The starting design is a nanobody (VHH) of 122 residues, modelled against a bacterial DNA-binding protein of the YbaB/EbfC family. Its CDR2 lies along a strand of the target and reaches across to a neighbouring helix. Every structure and binding change described here is a computed prediction, not a measurement.

Target sequence: MELRKEAKNIQAKLKKIHIEASDDNNNVKITMDAEQKVLKVEILQEVAKEQMESALVDAMNKAIKKSQEIAAENMKGILGDLSAGM

Starting nanobody: QVQLVESGGGSVQPGESLRLSCQASGRIFPLLSMAWYRQAPGKQRELVARIYNDGIKVYGDSAWGRFTISRDNTRNTVYLQMTSLNVEDTAVYYCNGGLTSSGSGLPGIQYWGRGTQVTVSS

The predicted pose of the binder on its target:
Amino acid sequence: MELRKEAKNIQAKLKKIHIEASDDNNNVKITMDAEQKVLKVEILQEVAKEQMESALVDAMNKAIKKSQEIAAENMKGILGDLSAGM
Amino acid sequence: QVQLVESGGGSVQPGESLRLSCQASGRIFPLLSMAWYRQAPGKQRELVARIYNDGIKVYGDSAWGRFTISRDNTRNTVYLQMTSLNVEDTAVYYCNGGLTSSGSGLPGIQYWGRGTQVTVSS
């Protein structure tokens, strides 16, 4: 009921949030929304294939972890509001 | 204990650029997650951009593609480079700093600046 409407509002908010993460050596930059839809991949430096594969894993995992943190923070807002009765 | 002071606001025409700066006091700046928020008249305050202490950046819908957040830990300063400004970007822009505990479920300590006015008009 009201929880379902609030969850839908949170999902819409998460789609509008953009996360930018790069690997430790700044070889690649990943942009995704907070629902983990990858929006852009930018190759920042030409490196060997194996290096690029590792850079992609690193950047993607960083972006995914941040998206999970952002989603959790938004869910805590909903739960807090409901427990306080406001 | 942390004070944030914004500067760089002003009046510009549509299509122009501005760079906002926020100077932080204290020694914990490198630990802070820094952000820019804005509030236009009659609207709720909204996130423009955030940069975490590990360098990850987050942009709100209004900023994506046009604005860039960055930080310089040696100068205790966070920046917002704004390009392709339009009338809808007119707002008071606030600097925000927070201790990163969001992944733990604990409320973070937050610090706010007084804000700087950005006005875009032809």
């Amino acid at each position: 009921m009201e929880l379902r409407k609030e969850a839908k509002n949170i999902q819409a908010k998460l789609k509008k949030i953009h996360i930018e993460a790069s690997d430790d050596n700044n070889n690649v930059k990943i942009t995704m929304d907070a629902e983990q839809k990858v929006l852009k991949v930018e190759i920042l430096q030409e490196v060997a294939k194996e290096q690029m594969e590792s850079a992609l894993v690193d950047a993607m995992n960083k972006a995914i972890k941040k998206s999970q943190e952002i989603a959790a923070e938004n869910m805590k807002g909903i739960l807090g509001d409901l427990s306080a009765g406001m | 204990q942390v004070q944030l002071v914004e500067s760089g606001g002003g009046s510009v025409q549509p299509g122009e650029s501005l760079r906002l700066s926020c100077q932080a006091s204290g020694r914990i700046f490198p630990l802070l997650s820094m952000a820019w928020y804005r509030q236009a008249p009659g609207k709720q305050r909204e996130l423009v951009a955030r940069i975490y202490n590990d360098g990850i950046k987050v942009y709100g819908d209004s900023a994506w593609g046009r604005f860039t957040i960055s930080r310089d830990n040696t100068r205790n300063t966070v920046y917002l480079q704004m390009t392709s400004l339009n009338v809808e970007d007119t707002a008071v822009y606030y600097c925000n700093g927070g201790l990163t505990s969001s992944g733990s479920g604990l409320p973070g300590i937050q610090y706010w600046g007084r804000g700087t006015q950005v006005t875009v008009s032809s």

Numbering is sequential along each chain and follows no antibody scheme. Binder residues Lys57, Tyr59 and Asp61 form backbone hydrogen bonds with target Glu20, His18 and Lys16, respectively, and framework Trp64 covers target His18, Glu20 and Thr31. On the target's helix, binder Tyr52 meets Lys66, Ile56 meets Lys62 and Lys66, Val58 meets Ile70, and Ser102 of CDR3 meets Glu73. Each round alters the best design so far, called the parent, and is judged against it. Substitutions always refer to the binder.

Round 1 makes p.Tyr52Asp in CDR2, replacing a ring that rests on target Lys66. In silico, affinity improves over the parent. Asp52 forms a salt bridge with Lys66, which probably outweighs its proximity to the like-charged target Glu69. Binder Ile56 also gains contact with target Ala21, and Val58 with Lys66. The variant becomes the parent.

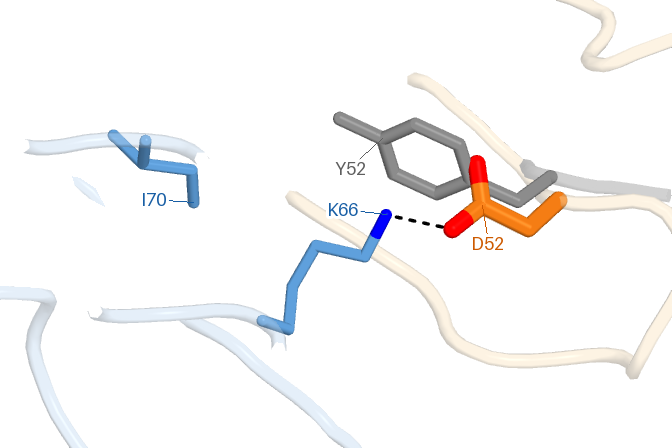
The p.Tyr52Asp site, with the old side chain in gray, the new one in orange, and target Lys66 and Ile70 in blue. Throughout, dashed lines are the polar contacts of just the one model drawn; the discussion ignores those that don't recur across predictions.

Round 2 combines p.Ile56Val and p.Leu106Ser. Ile56 lies against target Ala21 and Lys66, while Leu106 in CDR3 has no lasting contact. The pair is a predicted gain for binding. Val56 keeps those partners and adds target Lys62, and Ser106 stays free. The shorter branched side chain may fit better between strand and helix, although neither substitution is tested alone. Both are carried forward.

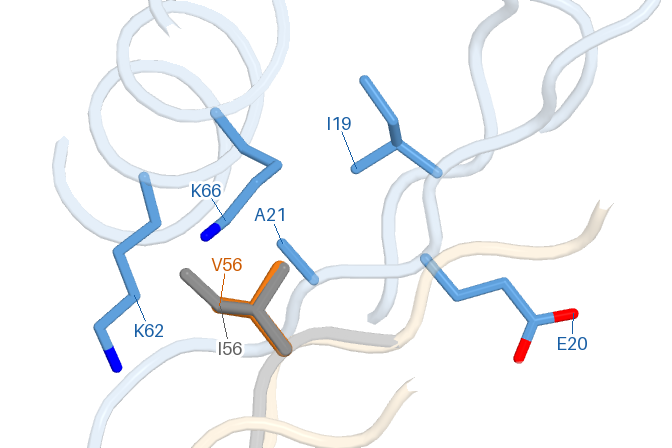
The p.Ile56Val site among target Ile19, Glu20, Ala21, Lys62 and Lys66.

Round 3 tests p.Ser102Thr, at a CDR3 serine that no longer holds a steady contact in the parent. All told, the variant is predicted to bind about as well as before. Thr102 only grazes target Glu73, so its extra methyl group seems to add little. The parent stands.

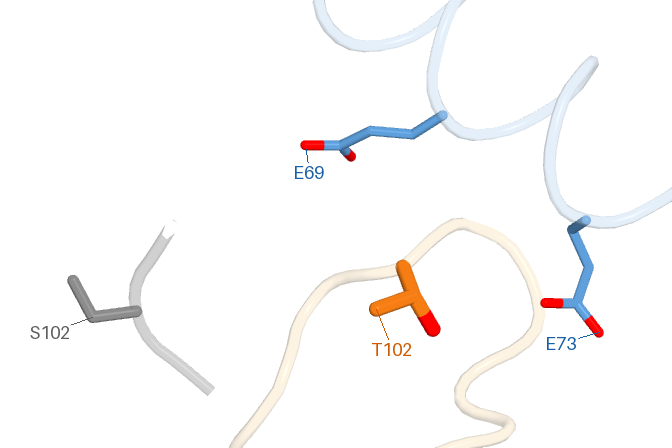
The p.Ser102Thr site near target Glu69 and Glu73, with the old binder laid onto the new pose.

Round 4 pairs p.Ser102Thr with p.Gly105Ser, at CDR3 positions where neither original residue engages the target. Computed affinity is on par with the parent. Thr102 again brushes target Glu73 and Ser105 finds no partner, which suggests an essentially unchanged interface. Neither is kept.

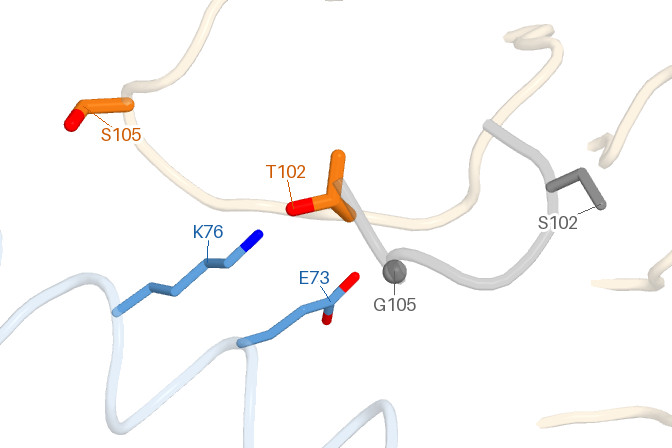
The p.Ser102Thr and p.Gly105Ser sites with target Glu73 and Lys76, the old binder superposed on the new pose.

Round 5 makes p.Asp52Tyr and p.Tyr59Leu. Asp52 pairs with target Lys66, while Tyr59 bonds to the backbone of target His18 and leans on Glu20. The combination is a loss for modelled binding and is set aside. Leu59 preserves the tyrosine's contacts, but Tyr52 merely rests against Lys66. Given round 1, the missing salt bridge is a likely cause, though the leucine may contribute.

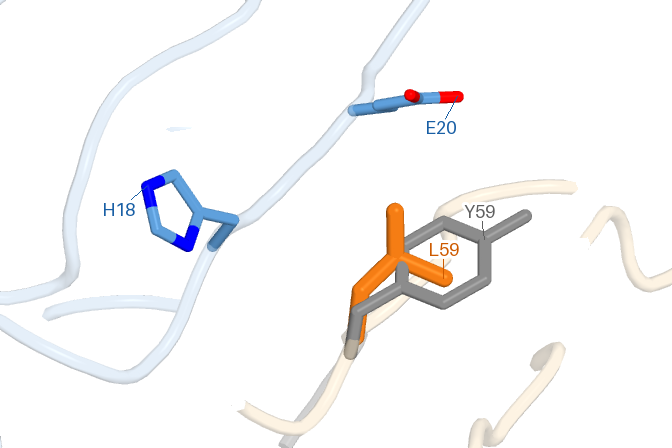
The p.Tyr59Leu site beside target His18 and Glu20.

Round 6 introduces p.Asp52Lys, reversing the charge that faces target Lys66. The variant is predicted to bind far more weakly. Lys52 makes a salt bridge with target Glu69, but it also presses a positive charge against Lys66. The new pairing evidently cannot make up for turning an attraction into a repulsion, and Asp52 stays.

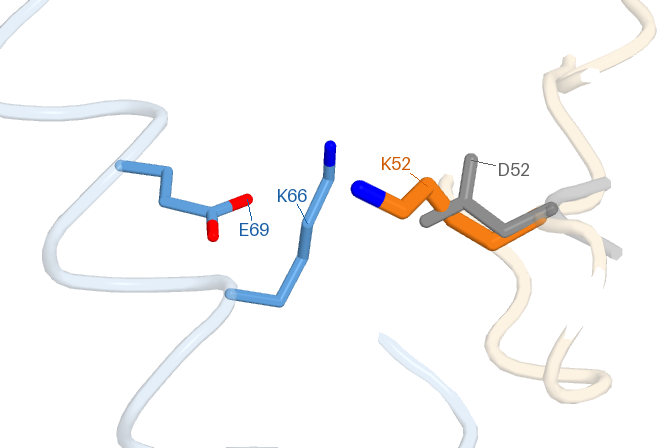
The p.Asp52Lys site with target Lys66 and Glu69.

Round 7 joins p.Asp52Glu to p.Val58Phe. Asp52 holds the bridge to target Lys66, and Val58 sits on Lys66 and Ile70. In silico, affinity falls far below that of the parent. Glu52 touches Lys66 without bridging to it, Phe58 additionally reaches target Ile19, and binder Val56 loses target Lys62. New salt bridges, from binder Arg50 to target Glu73 and binder Asp54 to Lys66, do not rescue the variant. Either larger side chain may disturb a close fit, and both are dropped.

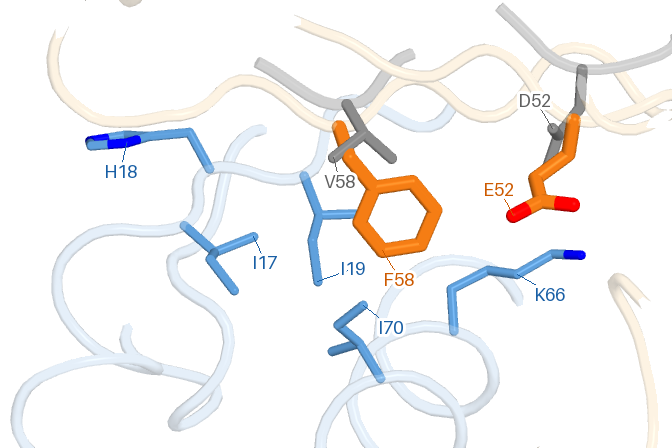
The p.Val58Phe and p.Asp52Glu sites with target Ile17, His18, Ile19, Lys66 and Ile70.

Round 8 tries p.Val58Gln and p.Tyr59Thr, replacing the valine on target Lys66 and Ile70 and the tyrosine beside His18 and Glu20. Together they are a predicted loss for binding. Gln58 adds target Ile17 to the valine's contacts, while Thr59 keeps the backbone bond but loses Glu20. Elsewhere, binder Arg50 nears the like-charged Lys66, and Ser104 gains a backbone hydrogen bond with target Lys76. A polar amide among isoleucines and reduced packing on the strand are both plausible costs. The parent is retained.

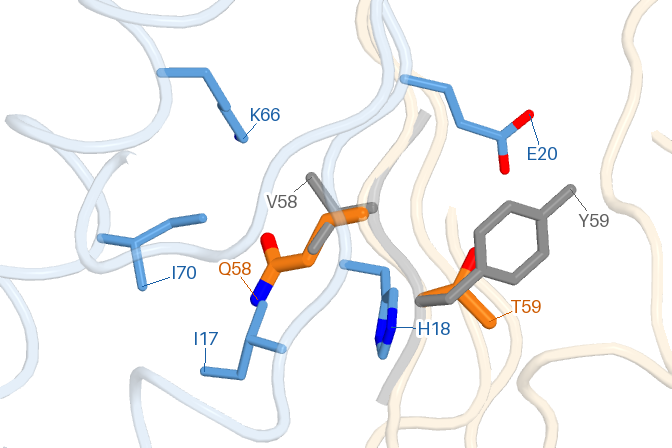
The p.Val58Gln and p.Tyr59Thr sites with target Ile17, His18, Glu20, Lys66 and Ile70.

Round 9 makes p.Asp52Thr and p.Tyr59Asn, changing the partner of target Lys66 and the ring over target Glu20. Overall, the variant is expected to bind much more weakly, and it is discarded. No reliable pose emerges, so new contacts cannot be described. Weakening the hold on helix and strand at once may be responsible.

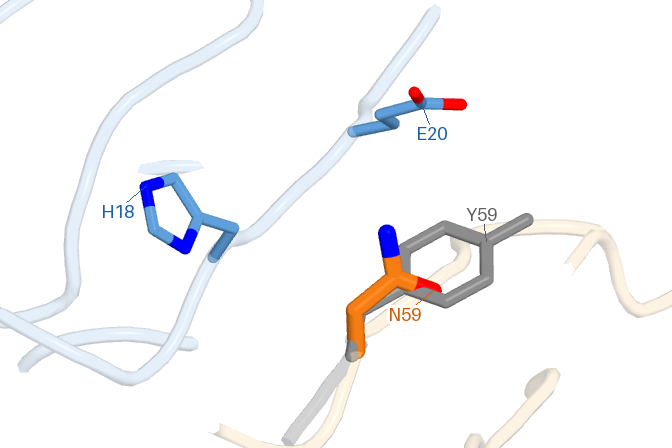
The p.Tyr59Asn site near target His18 and Glu20, with the variant laid onto the earlier design's pose.

Round 10 tests p.Gly105Ser alone, at a glycine with no stable target contact. Modelled affinity is level with the parent. The serine likewise stays out of the interface, consistent with round 4, and the parent is unchanged.

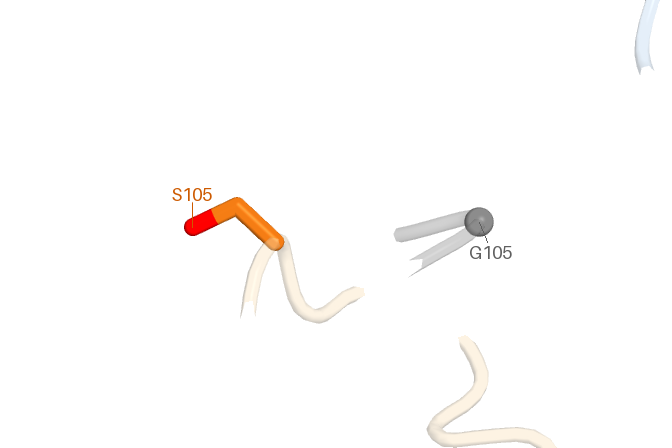
The p.Gly105Ser site, with the old binder laid onto the new pose and no target residue close enough to draw.

Round 11 combines p.Leu31Lys in CDR1 with p.Gly105Ser. Neither original residue has a regular partner on the target. The pair is a gain for predicted binding. The pose shifts and Ser105 lightly touches target Glu73 and Lys76, while Lys31 makes no steady contact. Because the serine alone is neutral, the gain appears to need Lys31, either by itself or with Ser105, but the contacts do not explain how. Both enter the parent.

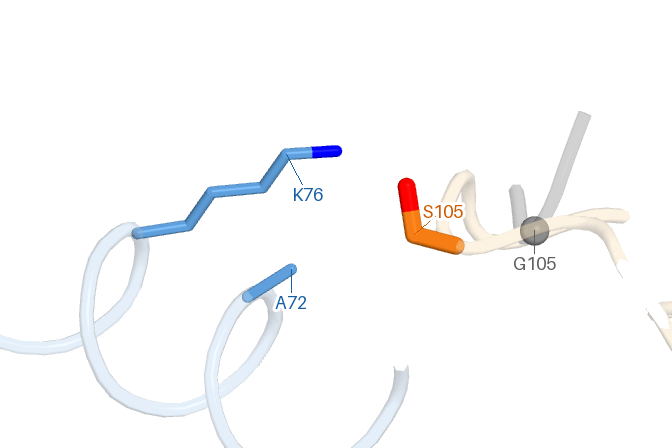
The p.Gly105Ser site with target Ala72 and Lys76.

Round 12 makes p.Asn53Thr in CDR2 and p.Leu99Phe in CDR3, where neither residue consistently touches the target. All told, the variant is computed to bind much as the parent does. The new side chains also remain unengaged, which probably explains the indifference. Neither is adopted.

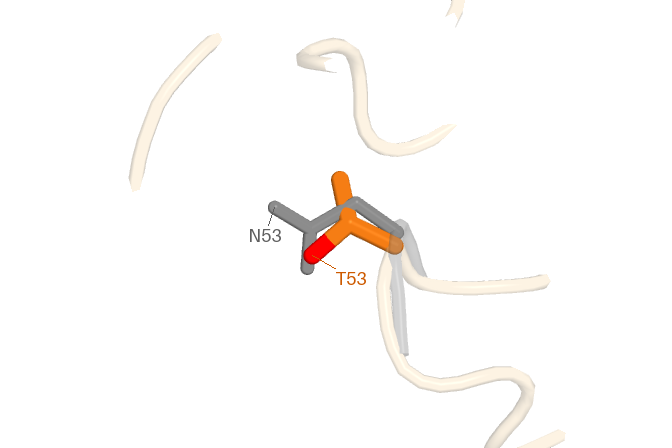
The p.Asn53Thr site, with no target residue near enough to be shown.

Round 13 pairs p.Asp52Gln with p.Asp54Trp. Asp52 bridges to target Lys66 near Glu69, and Asp54 just reaches target Lys62. In silico, affinity declines relative to the parent. Gln52 contacts Lys66 without a charge to pair with it, and Trp54 finds no steady partner. Loss of the bridge fits the earlier results at position 52, although the tryptophan's share is unknown. Both aspartates stay.

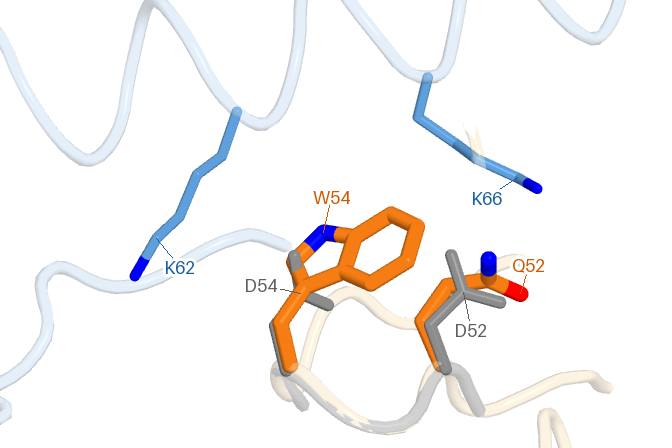
The p.Asp52Gln and p.Asp54Trp sites with target Lys62 and Lys66.

Round 14 introduces p.Val58Met and p.Ser105Ile. Val58 rests on target Lys66 and Ile70, and Ser105 skims target Glu73 and Lys76. The combination is a large predicted loss for binding and is rejected. Met58 keeps Ile70 but trades Lys66 for target Ile17, while Ile105 settles against Lys76. Like phenylalanine and glutamine, methionine reaches toward the strand, hinting that position 58 suits a compact residue. The isoleucine could also carry a cost.

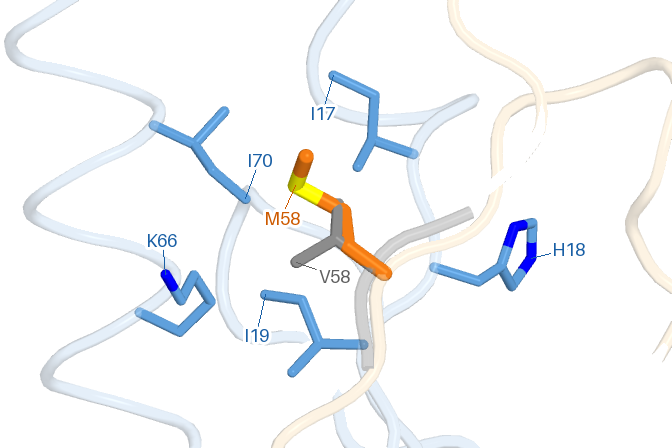
The p.Val58Met site among target Ile17, His18, Ile19, Lys66 and Ile70.

Round 15 tries p.Asp54Arg and p.Ser104Gly. Asp54 has only a glancing contact with target Lys62, and Ser104 has no persistent one. On balance, predicted binding is about the same. Arg54 forms a salt bridge with target Asp58 but lies against the positive Lys62, so attraction and repulsion may cancel. Binder Arg50 also gains a bridge to target Glu73, without evident net benefit. The parent remains.

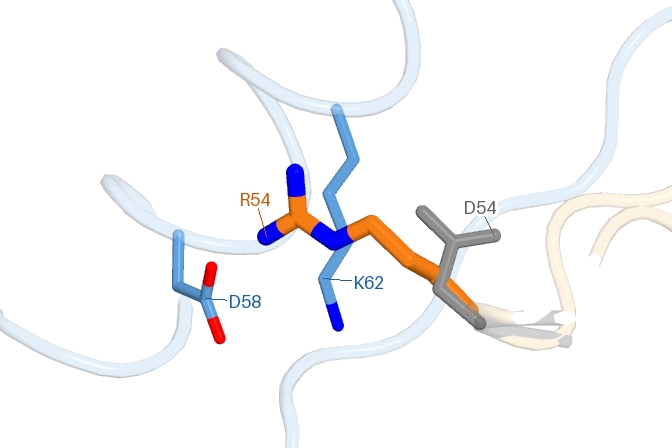
The p.Asp54Arg site with target Asp58 and Lys62.

Round 16 makes p.Asp54Phe and p.Lys57Tyr. Asp54 sits at the edge of target Lys62, and Lys57 bonds backbone to backbone with target Glu20. Computed affinity drops below that of the parent. Both new residues reproduce those contacts, but binder Tyr59 no longer lies against Glu20. A ring at position 57 may unsettle the nearby tyrosine, though the substitutions cannot be separated. Neither is kept.

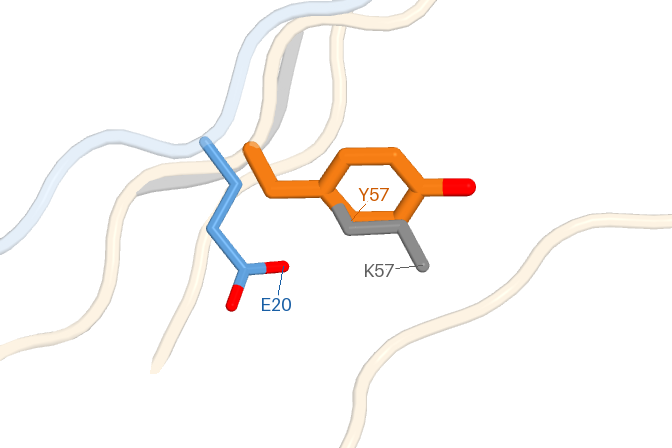
The p.Lys57Tyr site beside target Glu20.

Round 17 combines p.Arg50His and p.Tyr59Val. Arg50 lies against target Met86, and Tyr59 engages target His18 and Glu20. The pair is a loss for modelled binding and is not carried forward. In a shifted pose, His50 lacks the Met86 contact and only grazes target Lys66, while Val59 keeps the backbone bond but gives up Glu20. Lost packing at either site could account for the decline.

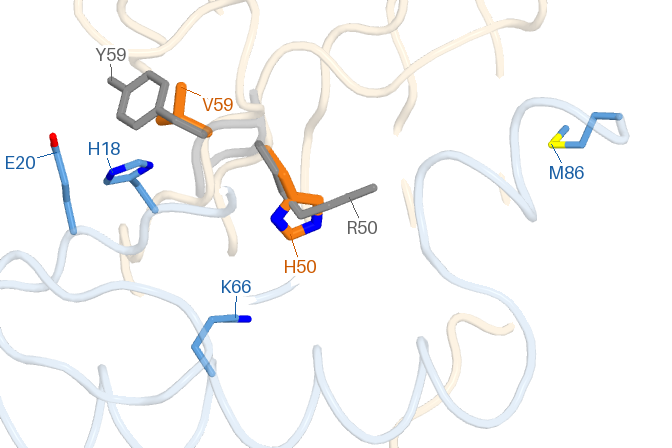
The p.Tyr59Val and p.Arg50His sites with target His18, Glu20, Lys66 and Met86.

The best design overall is the parent established in round 11, carrying p.Leu31Lys, p.Tyr52Asp, p.Ile56Val, p.Gly105Ser and p.Leu106Ser. Its predicted binding is far better than that of the starting design, and its interface is modelled with confidence.

Final nanobody: QVQLVESGGGSVQPGESLRLSCQASGRIFPKLSMAWYRQAPGKQRELVARIDNDGVKVYGDSAWGRFTISRDNTRNTVYLQMTSLNVEDTAVYYCNGGLTSSGSSSPGIQYWGRGTQVTVSS

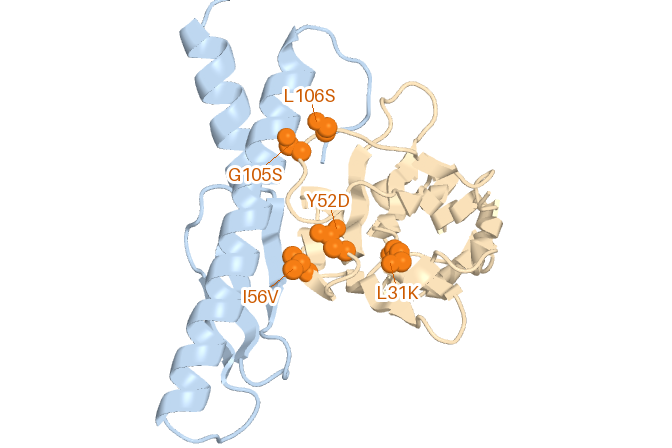
The whole final complex, with the target in pale blue, the binder in pale orange, and side chains that differ from the start as orange spheres.

For this target, the predictions favor a binder whose CDR2 pairs with the strand while presenting short side chains to the helix. The clearest preference is for aspartate at binder position 52, opposite target Lys66. Compact, hydrophobic valines suit positions 56 and 58, covering target Ala21, Lys62, Lys66 and Ile70. The backbone at positions 57 and 59 bonds to target Glu20 and His18, and tyrosine at 59 adds packing on Glu20. The preferences at 56 to 59 are less certain, because they come from paired substitutions.

Around this core, binder Trp64 meets target His18 and Thr31, Asp61 meets Lys16, Tyr37 meets Ala84, and Leu47 and Arg50 meet Met86, although the framework positions are untested. Lys31 together with Ser105 is favored for reasons the contacts leave open, and CDR3 otherwise offers little direct contact.

Above all, the predictions argue against a positive charge at binder position 52. They also disfavor designs that neutralize or lengthen that aspartate, enlarge Val58 or shrink Tyr59. A salt bridge gained elsewhere does not compensate, in any variant modelled here, for losing the one between binder Asp52 and target Lys66.